Designing a minibinder against an eL8/eL30-family protein

A binder at this site has to grip a stretch of protein that is mostly loop, where aromatic and aliphatic side chains lie among charged groups and exposed backbone. The chemical problem is to cover the nonpolar surface without depriving the polar groups of the partners they have in water. The target is a ribosomal protein eL8/eL30/eS12/Gadd45 domain-containing protein from the TACK group of archaea, and the binder is a helical minibinder of 93 residues.

Target sequence: MYIWRWVNITDIKKIESNLPIIYKTGKVLIGFNNVKWALSNEQDKIKAILLARNIPEEHEEEIMKLVKSINREIPVIKLTKTNIEIGDLCGRPHSISTLVIYDIGSAPISEDIFYG

Starting binder: DSELEKEADRVINEANEVLDRYKALLNSGNPSKKELEKLKREIEREMKVVEKMIKKVEKYDELDMKLYAETLREIYGDFEKMVKILDKLIAQQ

Predicted structure:
């Protein structure tokens, strides 16, 4: 009976505009396998999980299954950007389909934004 | 259209408030039939608001409006599931 919150598109865009700062100054793991590892091993440290608009359906289903098995609410936010665009925002030479945020660093936003 | 986005944001915020009340009632342990029926009516009213908002945003071919429509359709579908759960709980009373 798990029901996630729906984050406004405006707030998603604010997260995206701050993603370069979050990645540069915060604590972030990128990649599907690393996010699965974080959900299994460091779930109490996770602030949010971000998914590319075009994440493969089977990958999204696996992440949601792991999140639903956890005894706390972990924000999972599907972004407006594709995996290629997220890679560009993070300054990486390849695509990023998902990432986990432990710490937003110096980004001028509140972590409450992940909860809608 | 900036005004349309603000309206869609308000609908999503209202939907989240209904979701919060749903979670609170189901986590209370033993909700009464009367409380379950009240929440069901509230969800059904919000579903109509969401459906109207979908019709407004789906007229536009812009990416942002398509994203709003996608989110609103997810909300509508989730509310349908919640109504089914509430119907089962009401029937068990």

The binder lays helices 1 and 3 against the target's N-terminal loop, from M1 to N8, and the helix that follows, which carries I9, T10 and K13. Target R53 and T80 lie on other loops nearby. None of these binders has been made or tested, and every structure and binding effect here is a prediction. Each trial makes a substitution in the baseline, meaning the best design so far, and is compared with it.

Trial 1. D64I, in helix 3, is predicted to bind more weakly. Binder D64 forms a salt bridge with target K13, and with isoleucine in its place the complex has no reliably modelled arrangement. A hydrocarbon side chain cannot pair with the lysine's positive charge, which is the likely cost. The starting design remains the baseline.

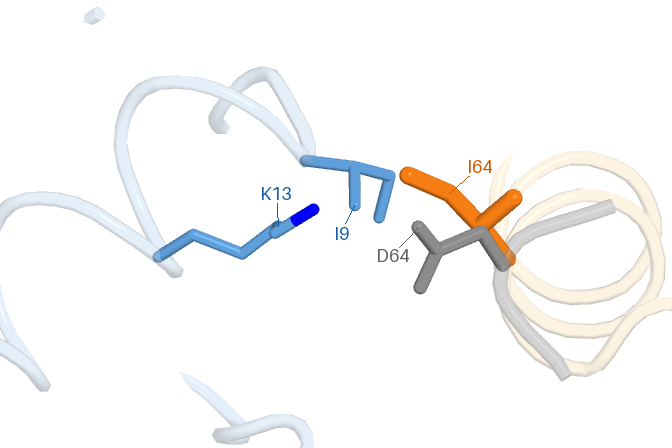
D64I beside target I9 and K13, with the old side chain in gray, the new one in orange and the target's residues in blue. Throughout, dashed lines are the polar contacts of just the one model drawn; only those that persist from model to model count as bonds in the text.

Trial 2. With L67I, also in helix 3, predicted binding is about the same. Leucine and its isomer isoleucine both rest against target I9, R53 and T80. Elsewhere, binder D78 gains contact with target M1, while binder Y68 loses its hydrogen bond to target T10 and binder M82 loses contact with target I3. These shifts bring no net advantage, and L67 stays.

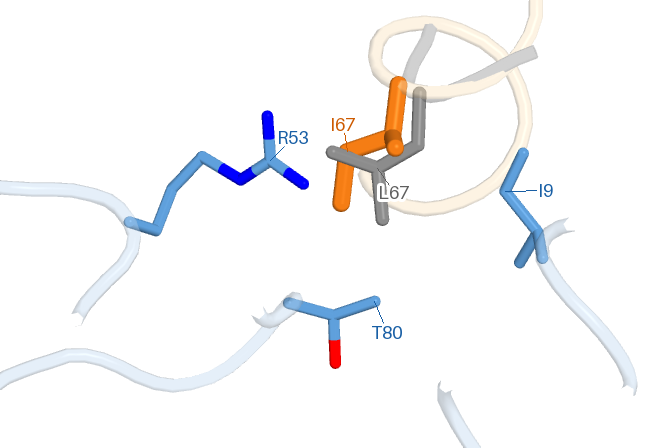
L67I with target I9, R53 and T80.

Trial 3. D9Y, in helix 1, is predicted to bind far more weakly. Binder D9 lies against target N8 and hydrogen-bonds to target T10, at the start of the target's helix, where a short carboxylate is a natural acceptor. The tyrosine variant cannot be placed on the target with confidence. Loss of that acceptor, the bulk of the ring, or both may be responsible, and D9 is kept.

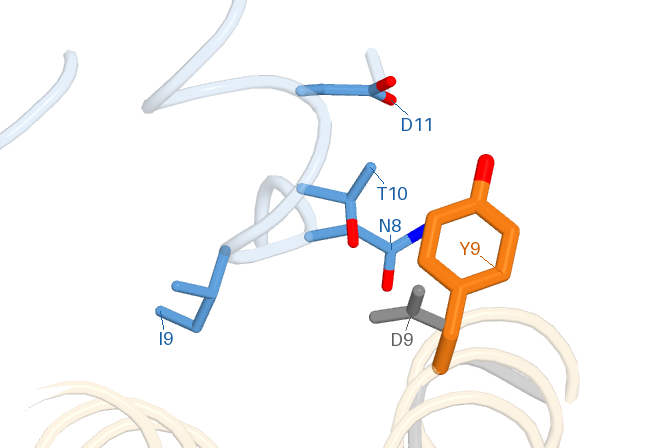
D9Y, with the variant laid onto the earlier design's pose, near target N8, I9, T10 and D11.

Trial 4. The helix 1 substitution L19E gives a design predicted to bind much more weakly. Binder L19 covers the nonpolar side chains of target I3 and W6, whereas the glutamate variant yields no dependable model of the complex. Burying a carboxylate between such groups would strip away its water with little in return, a plausible reason for the loss. The baseline retains leucine.

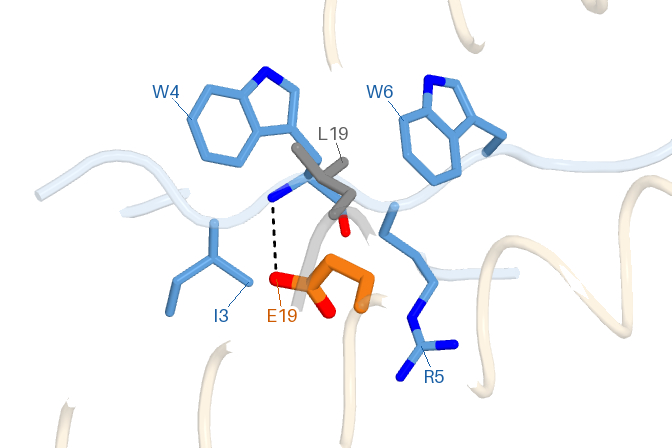
L19E and the target loop residues I3, W4, R5 and W6.

Trial 5. T71L, in helix 3, is predicted to bind more tightly. Binder T71 only grazes target W6 and I9, but leucine reaches both and packs against them. The longer, wholly nonpolar side chain appears to fill space that threonine leaves open, and leucine also suits a helix better. This design becomes the baseline.

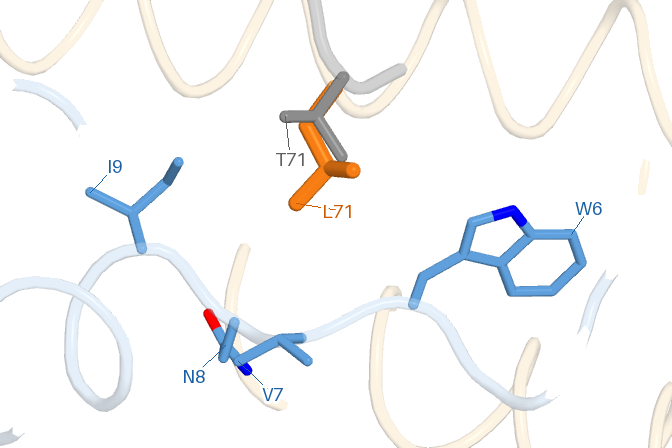
T71L among target W6, V7, N8 and I9.

Trial 6. After Y68F, in helix 3, the design is predicted to bind far more weakly. Binder Y68 packs against target I9 and hydrogen-bonds to target T10, and the phenylalanine variant has no trustworthy bound arrangement. The two side chains differ only by a hydroxyl, so the comparison points to that group and its hydrogen bond. Tyrosine stays.

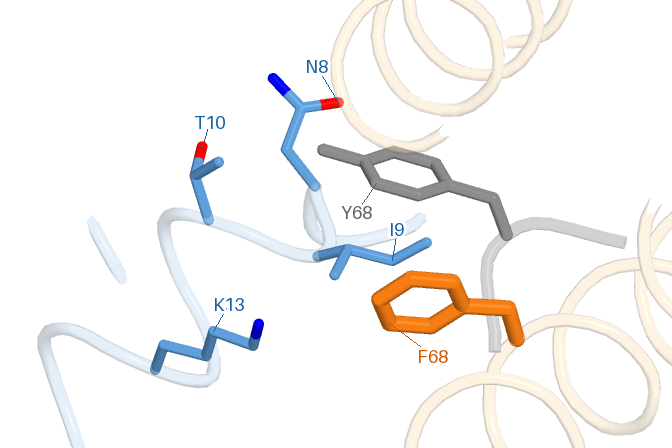
Y68F with target N8, I9, T10 and K13.

Trial 7. E70S, in helix 3, probably binds more weakly, although this prediction is uncertain. Binder E70 forms a salt bridge with target R53, while the short, neutral serine makes no persistent contact with the target. Losing the charge pair could account for a decline, but the evidence is tentative. The baseline is unchanged.

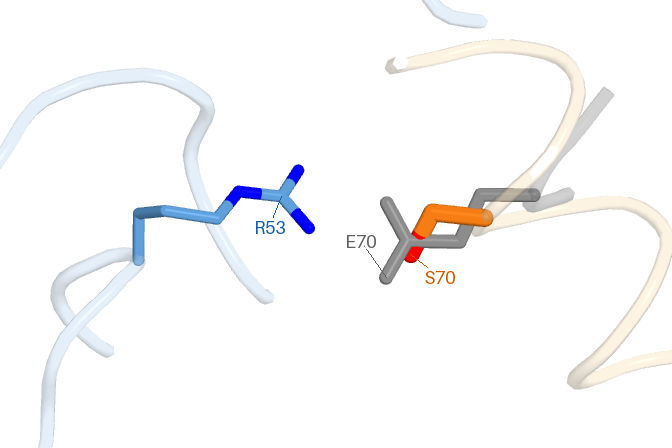
E70S opposite target R53.

Trial 8. With N13E, in helix 1, the design is predicted to bind more tightly. Binder N13, which hydrogen-bonds to target N8 in the starting model, only brushes it in the current baseline. Glutamate is longer and negatively charged, and it forms a salt bridge with target R5. This pairing may contribute to the gain, which comes even as binder K23 loses a hydrogen bond to the backbone of target W4. The baseline now carries T71L+N13E.

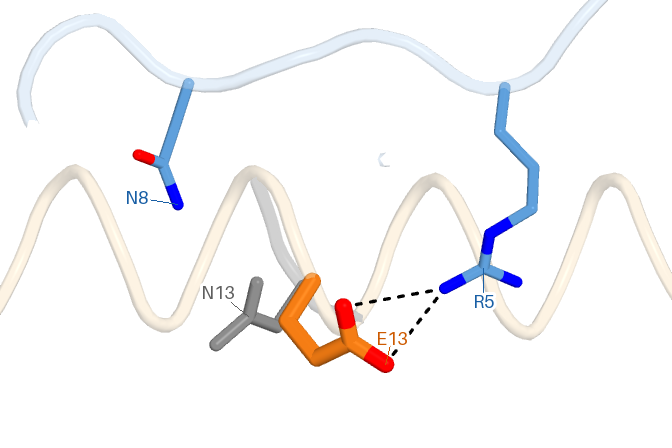
N13E with target R5 and N8.

Trial 9. L67I, made in this newer baseline, is predicted to bind more weakly. Both side chains contact target I9 and T80, so the contacts do not explain the difference. Isoleucine branches closer to the backbone and is somewhat less favorable in a helix, but that did no evident harm in trial 2, so any such penalty would depend on its surroundings. L67 is retained.

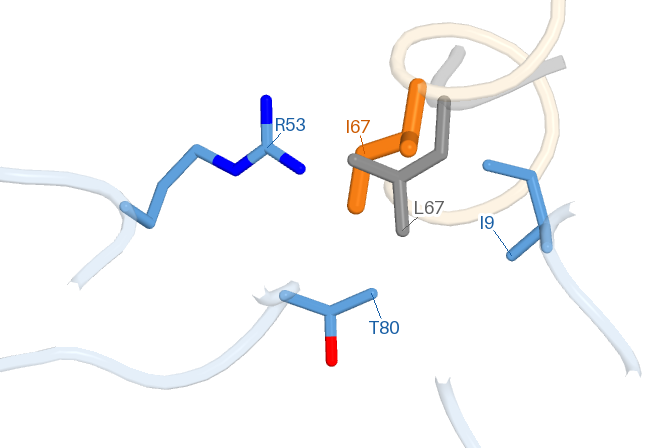
L67I near target I9, R53 and T80.

Trial 10. E74K, a charge reversal in helix 3, is predicted to bind more tightly. Glutamate and lysine alike make only glancing contact with target W6, and no new interaction accounts for the improvement. An effect on the binder's own helix or on longer-range electrostatics is possible, but remains conjecture. The substitution is carried forward, making the baseline T71L+N13E+E74K.

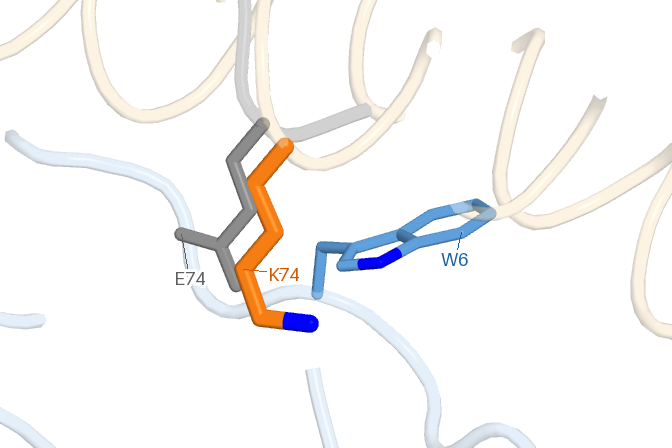
E74K beside target W6.

Trial 11. Y68F, repeated in this baseline, is predicted to bind much more weakly. Binder Y68 again packs on target I9 and hydrogen-bonds to target T10, whereas phenylalanine scarcely reaches either. The packing fades even though the ring is preserved, suggesting that the hydroxyl's hydrogen bond also holds the ring in position. This agrees with trial 6, and Y68 stays.

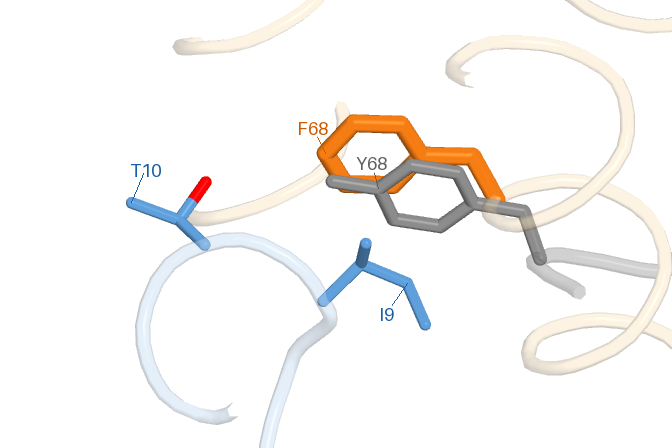
Y68F with target I9 and T10.

Trial 12. E13N restores the original helix 1 residue and is predicted to bind about as tightly as the baseline. The salt bridge from binder E13 to target R5 gives way to a hydrogen bond from asparagine to target N8. One polar contact may substitute for the other. The advantage seen in trial 8 does not recur with binder K74 present, so it is not a fixed property of glutamate here. With nothing gained by reverting, E13 remains.

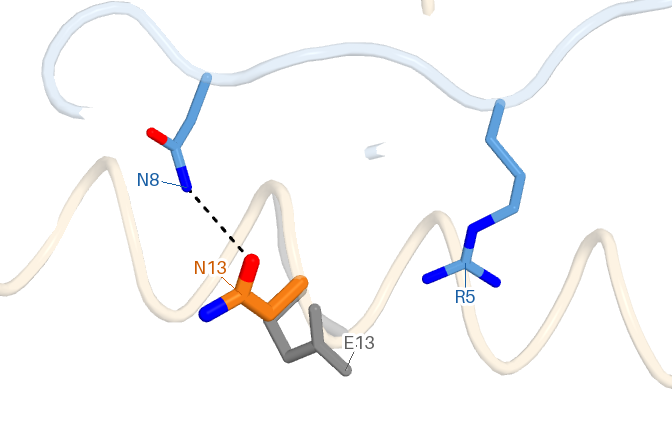
E13N with target R5 and N8.

Trial 13. For L67I in the current baseline, predicted binding is essentially unchanged. Isoleucine keeps leucine's contacts with target I9 and T80 and also touches target R53, but the added contact brings no evident benefit. Across trials 2, 9 and 13, isoleucine at best matches leucine, which is kept.

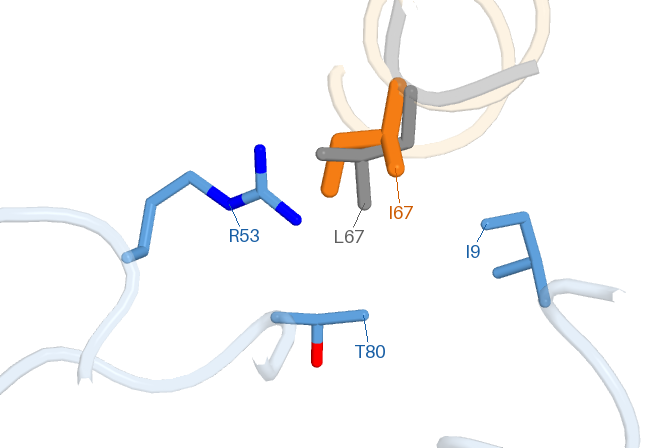
L67I against target I9, R53 and T80.

Trial 14. D64I, now made alongside the accepted substitutions, is predicted to bind far more weakly. Isoleucine lies against target I9 and K13, and binder K23 regains its hydrogen bond to the backbone of target W4, but the salt bridge from binder D64 to target K13 is gone. Together with trial 1, this suggests that nonpolar contact with the lysine is a poor replacement for pairing with its charge. Aspartate stays.

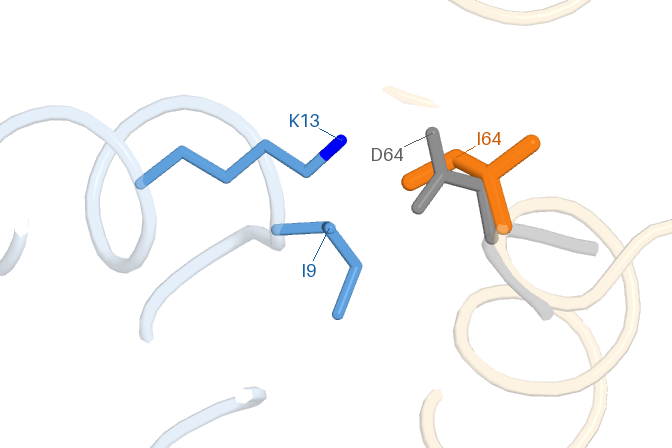
D64I with target I9 and K13.

Trial 15. The design with A15I, in helix 1, is predicted to bind much more weakly. Binder A15 sets its methyl group against target W6, and the isoleucine variant gives no convincing model of the complex. The larger, branched side chain probably crowds the tryptophan or the neighboring binder residues. A15 is retained.

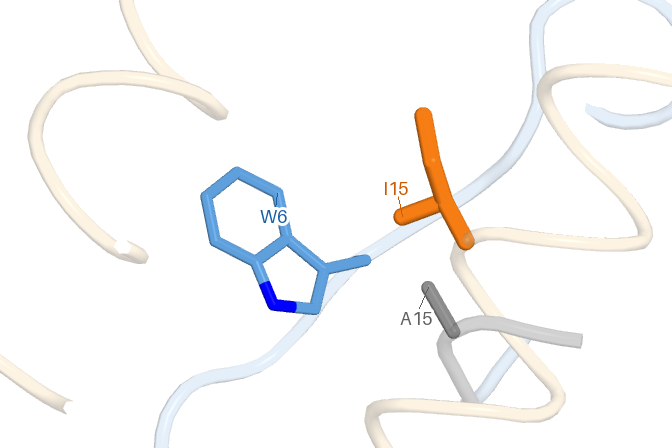
A15I beside target W6.

Trial 16. A15S is predicted to bind about as well as the baseline. Serine, like alanine, fits against target W6. Since a small polar residue is tolerated where a larger nonpolar one is not, size seems to matter more than hydrophobicity at this position. The baseline keeps alanine.

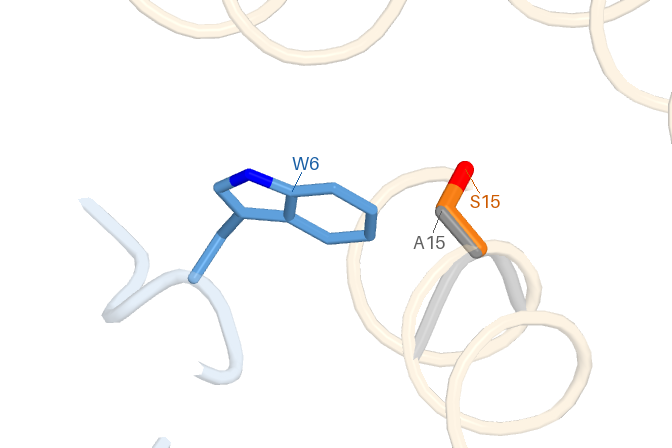
A15S beside target W6.

Trial 17. E13H, in helix 1, leaves predicted binding about where it is. The salt bridge from binder E13 to target R5 disappears, and histidine makes no lasting contact with the target. This position therefore seems to need no particular contact in this baseline, perhaps because binder D20 also pairs with target R5. E13 stays.

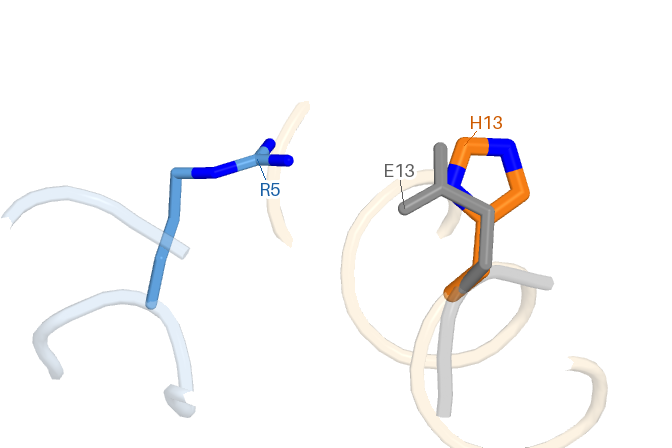
E13H near target R5.

The best design overall carries T71L+N13E+E74K. It is predicted to bind far more tightly than the starting design, and its interface is modelled with confidence.

Final binder: DSELEKEADRVIEEANEVLDRYKALLNSGNPSKKELEKLKREIEREMKVVEKMIKKVEKYDELDMKLYAELLRKIYGDFEKMVKILDKLIAQQ

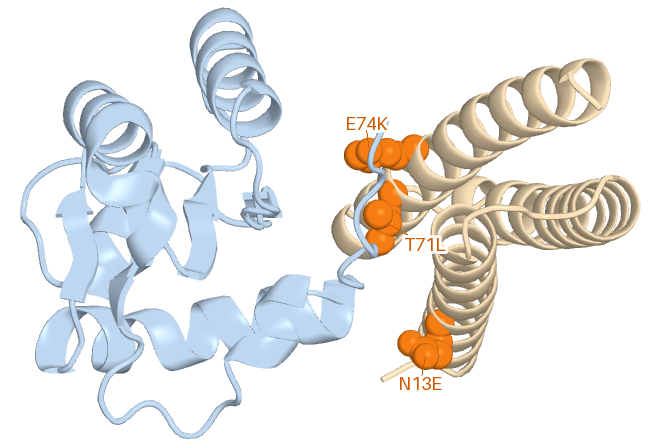
The whole final complex, with the target in pale blue, the binder in pale orange and the side chains that differ from the start as orange spheres.

The predictions favor a close-fitting, largely nonpolar cradle for target W6. In the final model, binder A15, L19, L71, I75 and F79 surround it, and binder D78 hydrogen-bonds to it. Position 15 does best with a small side chain, alanine or serine, while positions 19 and 71 favor leucine. Binder L71 also contacts target N8 in this model, and binder L67 covers target I9 and T80 at least as well as isoleucine does.

Around this core, the predictions favor specific polar partners: binder D9 and the hydroxyl of binder Y68 for target T10, and binder D64 for target K13. Glutamate at binder position 70 is a more tentative preference, since its salt bridge to target R53 is not evident in the final model. Lysine is favored over glutamate at position 74 for reasons the contacts leave open, and position 13 accepts glutamate, asparagine or histidine in the final background. Binder N16 and K23 hydrogen-bond to the target's loop backbone, D20 pairs with target R5, and M82 and I85 cover target I3 and M1, but no trial tests these positions.

The changes to avoid, according to these predictions, are a bulky residue at binder position 9 or 15, a negative charge at 19, a nonpolar replacement for the aspartate at 64, and removal of the tyrosine hydroxyl at 68.